Researcher: The target is a BrnT family toxin from Komarekiella delphini-convector.

Target sequence: MRFTWDENKRQLNLGKHGFDFVDASQVFEGVTFTFEDERYAYGEQRFITLELLRRRVVVIAHTEVGDEIRVISMREGTKREQIIFFQSLSN

Starting minibinder: MKIRNKKLTEEKIEEIKEVLAENLEELKKDIEKNKDVSEKNKYLLELLEKEYEKIKKGNDESAFKTYIIIYKIIFDMLEKIKKSNQ

Backbone model:
Amino acid sequence: MRFTWDENKRQLNLGKHGFDFVDASQVFEGVTFTFEDERYAYGEQRFITLELLRRRVVVIAHTEVGDEIRVISMREGTKREQIIFFQSLSN
Amino acid sequence: MKIRNKKLTEEKIEEIKEVLAENLEELKKDIEKNKDVSEKNKYLLELLEKEYEKIKKGNDESAFKTYIIIYKIIFDMLEKIKKSNQ
Repeated sequence: MRFTWDENKRQLNLGKHGFDFVDASQVFEGVTFTFEDERYAYGEQRFITLELLRRRVVVIAHTEVGDEIRVISMREGTKREQIIFFQSLSN
Repeated sequence: MKIRNKKLTEEKIEEIKEVLAENLEELKKDIEKNKDVSEKNKYLLELLEKEYEKIKKGNDESAFKTYIIIYKIIFDMLEKIKKSNQ
């Protein structure tokens, strides 16, 4: 897999949420729960991935086309999103 | 929906236990702020703590499943109360 992103978005996300897009590769190496994000008409297929990173449940918004993952945002999951992730592990 | 099929490492299992502990402590604080919720959920909270101790001692998959179920029940009650108090 190759990881790409907009550098300005990386800097904004790091400042706002404290997560650096460069760590996305570590997230995708672990046990992930991924679903399609259909909340909006983005004009492209977007996904949400839930996983652990450094003792936090993180939420990554991204695209996936071929072997390329473009990272859009990274943040800590809400308690409801953490419940979703933990439920995915228990099944 | 996709779940990437990879095994949990011991390191990841320990990280999960830590997140569950933090979530449990935050839930207890939220319960203490609302006396009505505290009374209704006293038994459920005791069960949740019991299941967490099982998880802490080992890789108890049954205790993990039960913990998540009870946690969600209490969490949903707290969310309903917050919503009704807005």

Modeller: Every structure and binding effect discussed here is predicted, and none is measured.

Researcher: What do K2E and R4H, near the binder's N-terminus, do in the first trial?

Modeller: They come out about level in the prediction, so the starting design remains the parent sequence. Glu2 loses the backbone hydrogen bond from Lys2 to target Thr34, apparently at little cost. His4, like Arg4, only grazes target Val31 and Thr32.

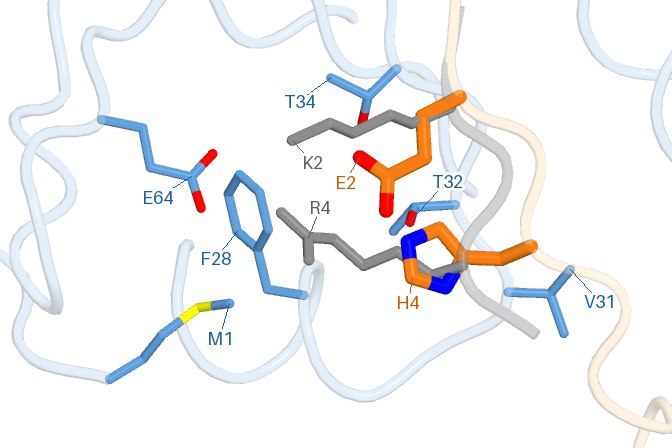
R4H and K2E are shown with old side chains in gray, new ones in orange, and target residues, including Val31, Thr32 and Thr34, in blue. Dashes in these pictures mark polar contacts in a single prediction; only those that persist from model to model count as bonds in the text.

Researcher: What about K2L and K6E, with F64T in helix 3?

Modeller: This variant falls far behind in the prediction. Leu2 keeps the bond to target Thr34, but Glu6 gives up packing against target Glu29. Phe64 lies against target Phe86, Leu89 and Ser90, whereas threonine only brushes Ser90, so lost hydrophobic contact may contribute.

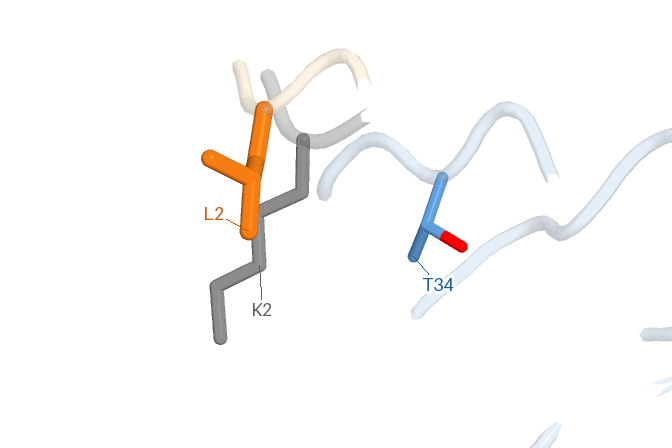
K2L is shown beside target Thr34.

Researcher: And K2D, I3R in the strand, and E10P in helix 1?

Modeller: Together they outperform in silico, and the variant becomes the parent sequence. The contacts don't explain why: the bond to target Thr34 goes, as does Ile3's faint contact with target Thr32 and Phe33, and none of the new residues holds a steady contact.

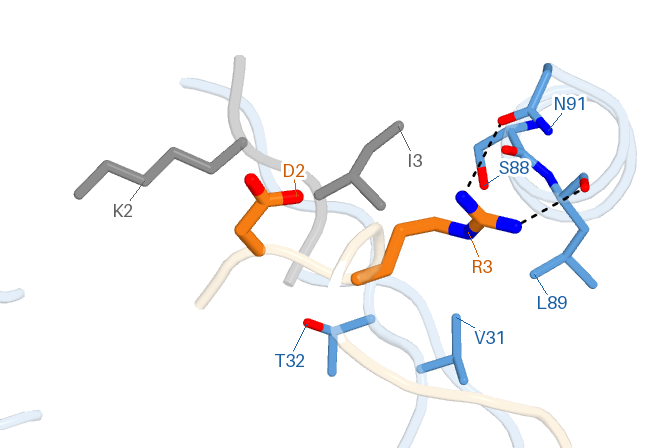
I3R and K2D appear near target Val31, Thr32 and Leu89, with the old binder laid onto the new pose.

Researcher: From there, how do L8M in a loop and N41M in helix 2 fare?

Modeller: They are expected to hurt. Met8 keeps leucine's contact with target Val31 and adds Leu89, while position 41 stays off the interface. Binder Val19 takes over from Glu15 in packing against target Arg55. None of this clearly explains the decline.

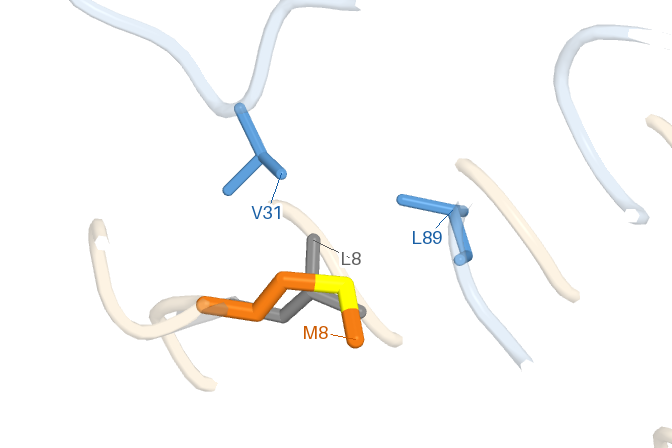
L8M is shown with target Val31 and Leu89.

Researcher: What happens with E26A in helix 1 and E61K, I68V and F75I in helix 3?

Modeller: They are predicted to weaken binding greatly. Ala26 cannot keep glutamate's salt bridge to target Lys79, and Ile75 meets target Ile83 where phenylalanine covers Lys79 and Arg80. Val68 retains its partners and position 61 has none, so the looser hold around target Lys79 is a likely cause.

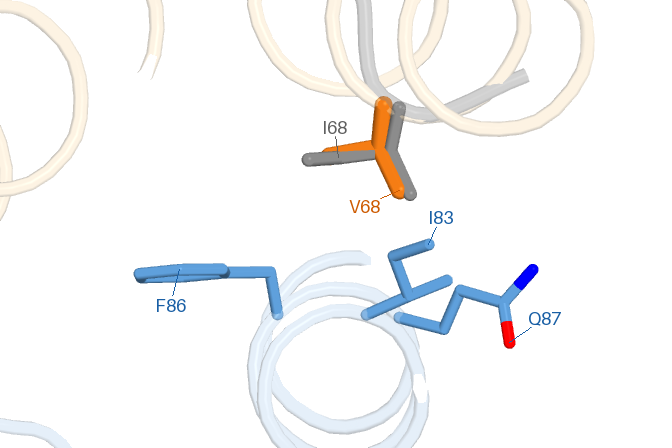
I68V is shown with target Ile83, Phe86 and Gln87.

Researcher: How about P10E, N23L, K42F and S62K, spread across the helices?

Modeller: That set underperforms badly in silico. Only position 23 touches the target: leucine stays against Lys79 and adds Phe86, but cannot make asparagine's hydrogen bond to Gln82. That bond may matter, though the other replacements could affect the binder's fold.

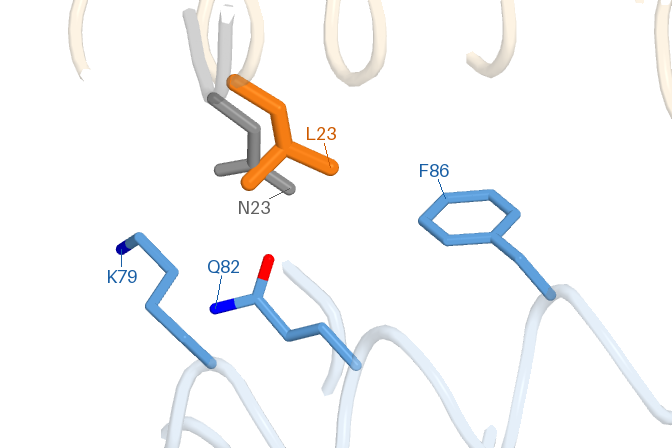
N23L is shown with target Lys79, Gln82 and Phe86.

Researcher: What does N23S do alongside F64G?

Modeller: The pair comes out far behind in the prediction, with no reliable placement on the target. Serine may be too short to reach target Gln82, while glycine removes the ring covering target Phe86 and Leu89 and tends to destabilize helices.

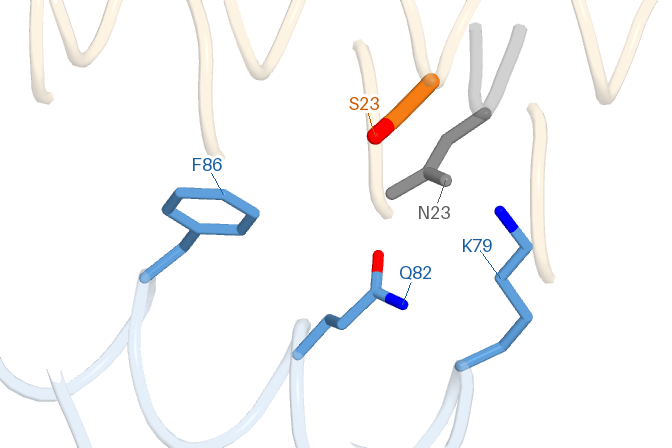
N23S appears near target Lys79, Gln82 and Phe86.

Researcher: And the trial with M1V, L8V, E15Q and F75W?

Modeller: Binding is predicted to be much weaker. Val1 trades target Met1 for Thr34, and Val8 scarcely reaches target Val31. Gln15 keeps its hydrogen bond to target Arg55 but loses the packing. Trp75 adds target Ile83, yet binder Asp76 loses its salt bridge to target Arg80. These losses may add up.

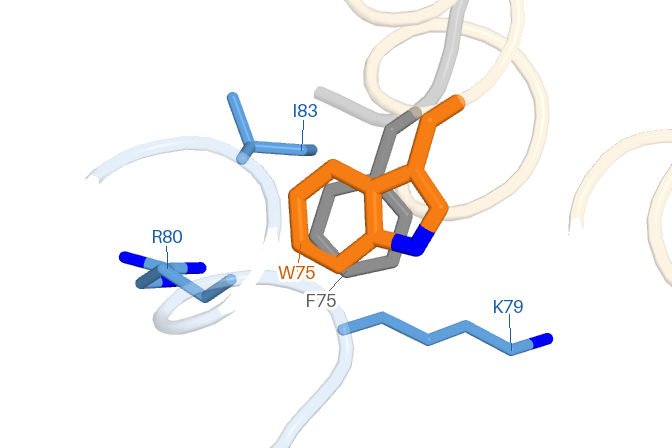
F75W is shown with target Lys79, Arg80 and Ile83.

Researcher: What comes of R3K, E26S, F64M and Y71A?

Modeller: They are expected to hurt severely, and no dependable complex emerges. Arg3 has no steady contact to lose. Likelier causes are removing the charge that pairs with target Lys79 and the aromatic rings that cover target Phe86 and Ile83.

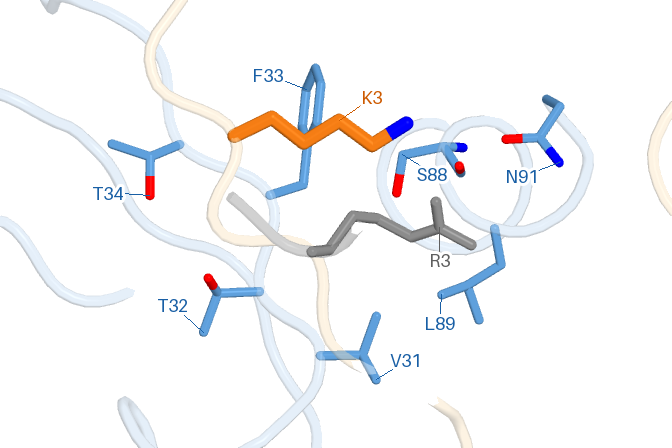
R3K appears near target Thr32, Phe33 and Thr34, with the variant laid onto the earlier design's pose.

Researcher: How do K6H, E15Q and D76A compare?

Modeller: They trail the parent sequence by a wide margin in the prediction. His6 rests on target Val31, giving up lysine's hydrogen bonds to the backbone of target Phe28, Glu29 and Gly30. Gln15 only skims target Arg55, and Ala76 cannot pair with target Arg80. Losing several polar anchors plausibly explains it.

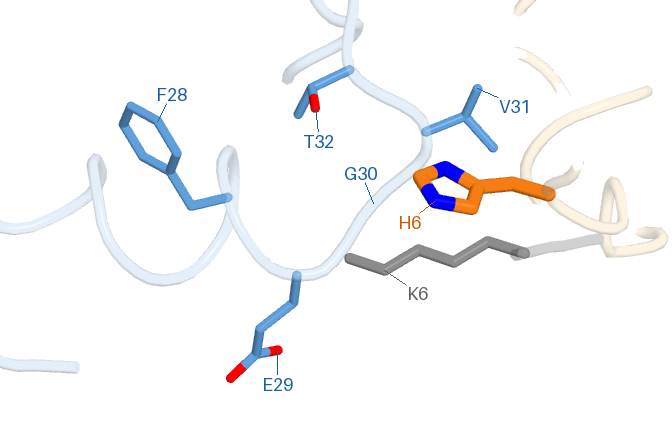
K6H is shown with target Phe28, Glu29, Gly30 and Val31.

Researcher: What about L8M with F75Q and D76Y?

Modeller: This variant strongly underperforms in silico, and its position on the target is uncertain. The parent's Phe75 and Asp76 offer target Arg80 both a nonpolar surface and an opposite charge, and removing both may be too costly.

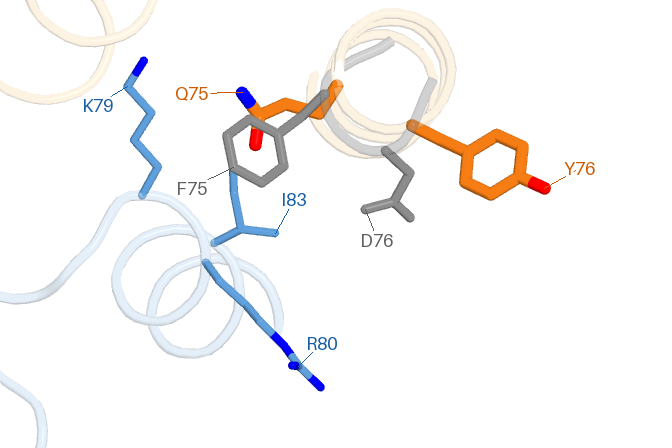
F75Q and D76Y appear near target Lys79, Arg80 and Ile83.

Researcher: And E18A in helix 1, paired with F64W?

Modeller: They are predicted to weaken binding. Ala18 still touches target Arg55 but loses the salt bridge, and binder Glu15 stops packing there. Trp64 keeps phenylalanine's partners. Either the missing charge or the bulkier ring could be responsible.

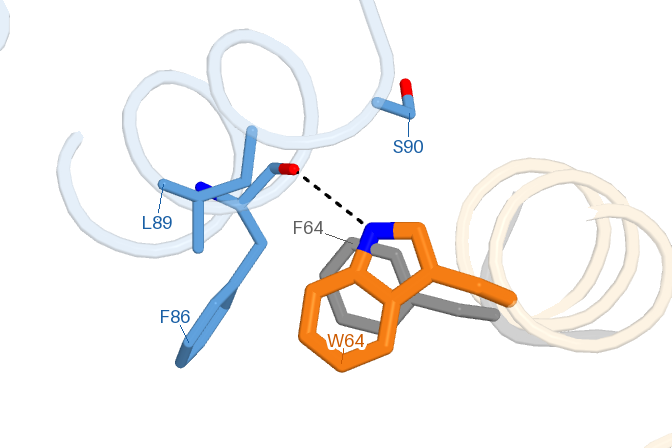
F64W is shown with target Phe86, Leu89 and Ser90.

Researcher: What do E15M, E61K, F64V and K65I do?

Modeller: They put the design far behind in the prediction. Lys61 gains a hydrogen bond to target Ser90, and Ile65 keeps contact with that serine. However, Met15 leaves target Arg55 for Leu52, and the small Val64 loses steady contact altogether, which probably outweighs the gain.

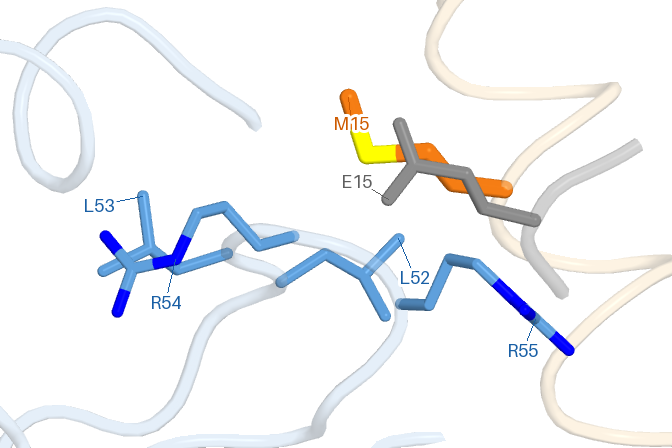
E15M is shown with target Leu52, Leu53, Arg54 and Arg55.

Researcher: How does the trial with E18A, V19F and Y71R go?

Modeller: Much weaker binding is predicted, without a trustworthy bound structure. Ala18 removes the charge facing target Arg55, Phe19 may crowd target Phe86 where valine fits, and Arg71 brings a charge to where tyrosine covers the target's nonpolar Ile83.

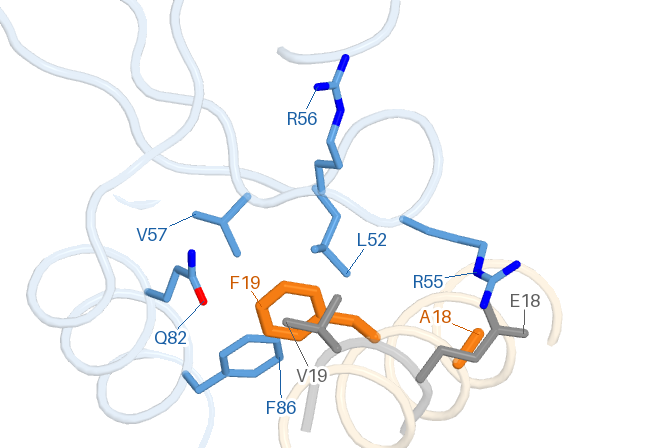
V19F and E18A appear near target Arg55, Arg56 and Phe86.

Researcher: What about E22R in helix 1, with I68V?

Modeller: The pair comes out ahead in the prediction and enters the parent sequence. Arg22 exchanges glutamate's salt bridge with target Arg56 for a hydrogen bond to the backbone of target Arg55. Val68, like isoleucine, sits against target Phe86 and Gln87. Neither earns the credit alone, though valine now seems unlikely to explain the fifth trial's decline.

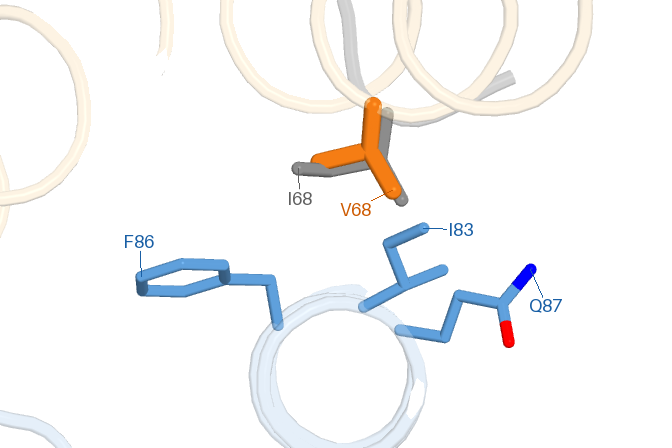
I68V appears beside target Ile83, Phe86 and Gln87.

Researcher: And E15K, F64R, K72R and F75Q?

Modeller: They are expected to hurt greatly, and the binder has no convincing docked position. Lys15 would face the like charge of target Arg55, and Arg72 keeps a positive charge near target Arg80. Polar residues also replace the rings at binder positions 64 and 75, probably sacrificing hydrophobic packing.

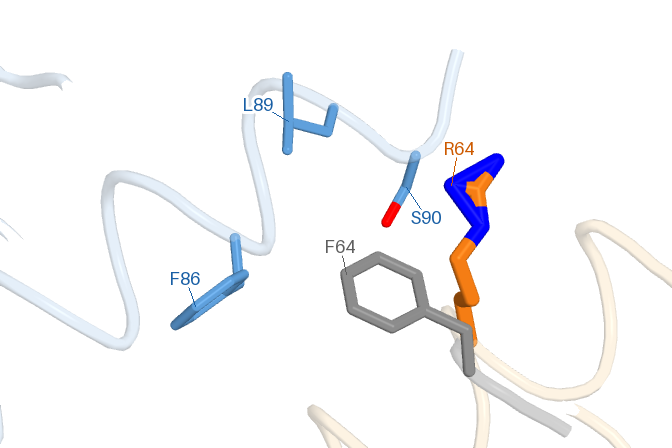
F64R is shown near target Phe86, Leu89 and Ser90.

Researcher: What follows from R4V, K7N, E18D and I73T?

Modeller: They are predicted to strengthen binding, and all join the parent sequence. Unlike Arg4, Val4 lies against target Phe33. Where Lys7 only grazes the target, Asn7 bonds to the backbone of Glu29 and touches Gly30. Asp18 keeps the salt bridge to target Arg55, and Thr73 stays off the interface. Binder Arg3 and Asn5 gain bonds to the target backbone, although Lys12 loses its salt bridge to target Glu51. Valine favors strands, so a better seated strand is a plausible explanation.

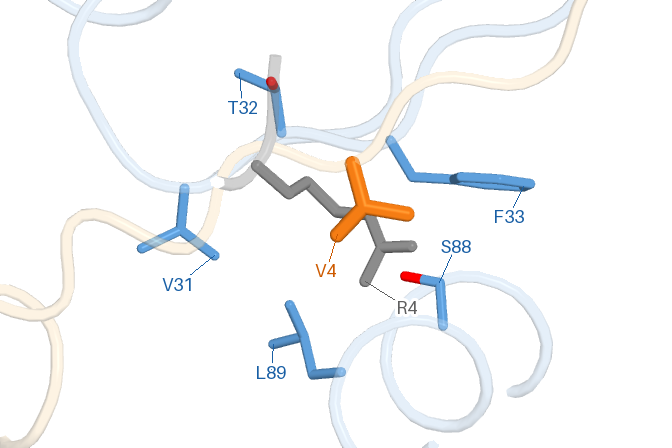
R4V is shown with target Val31, Thr32 and Phe33.

Researcher: How do K6F, E15N, F75N and E79K fare?

Modeller: They underperform heavily in silico, leaving the bound arrangement unresolved. Phenylalanine lacks the donor that Lys6 can offer the backbone of target Leu89 and Asn91. Asn15 may fall short of target Arg54 and Arg55, Asn75 removes an aromatic surface, and binder Lys79 could repel target Arg80.

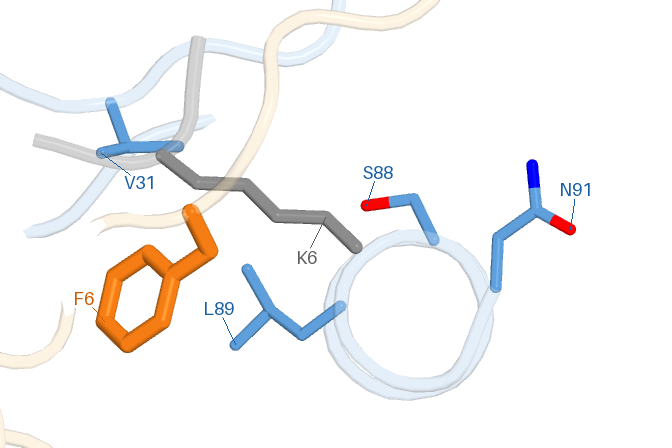
K6F appears near target Val31, Leu89 and Asn91.

Researcher: And N7R with D76I?

Modeller: In the prediction they land far behind. Arg7 loses asparagine's bond to the backbone of target Glu29, and Ile76 loses the salt bridge to target Arg80. Binder Glu15 also drops its bond to target Arg54. Any of these losses could contribute.

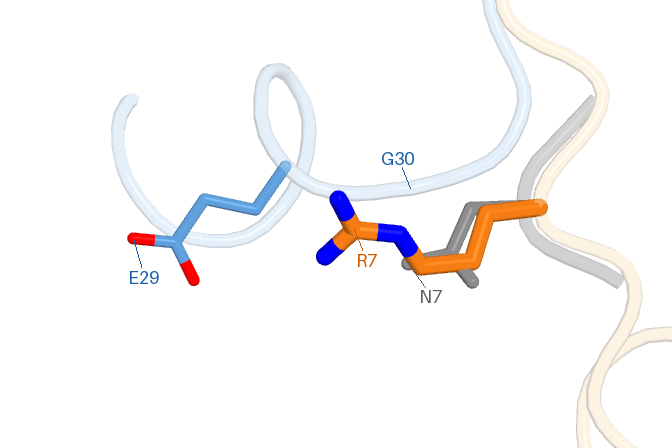
N7R is shown with target Glu29 and Gly30.

Researcher: Which design is best overall?

Modeller: The one carrying K2D, I3R, R4V, K7N, E10P, E18D, E22R, I68V and I73T. It far outperforms the start in silico, with a confidently predicted interface.

Final sequence: MDRVNKNLTPEKIEEIKDVLARNLEELKKDIEKNKDVSEKNKYLLELLEKEYEKIKKGNDESAFKTYVIIYKTIFDMLEKIKKSNQ

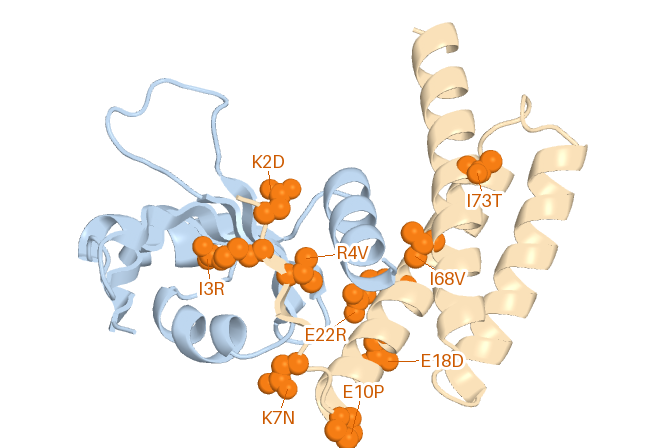
The whole final complex shows the target in pale blue and the binder in pale orange, with side chains that differ from the start as orange spheres.

Researcher: What does this target want from a binder?

Modeller: The predictions favor a hydrophobic center: binder Ile16, Val19, Leu20, Phe64 and Val68 around target Phe86, with Tyr71 and Phe75 over target Ile83. Around it, they favor acidic side chains facing basic ones, with binder Glu15 and Asp18 at target Arg55, Glu26 at target Lys79, and Asp76 at target Arg80. Binder Asn23 and Asn7 supply hydrogen bonds, while the strand bearing Val4 pairs with the backbone of target Thr32 and Thr34.

Shortening that preserves chemistry appears tolerated at binder positions 18 and 68. The predictions argue against replacing Phe64 or Phe75, even with tryptophan, and against removing Asn23 or those acidic charges. Because the replacements come in groups, each preference for a single position remains an inference.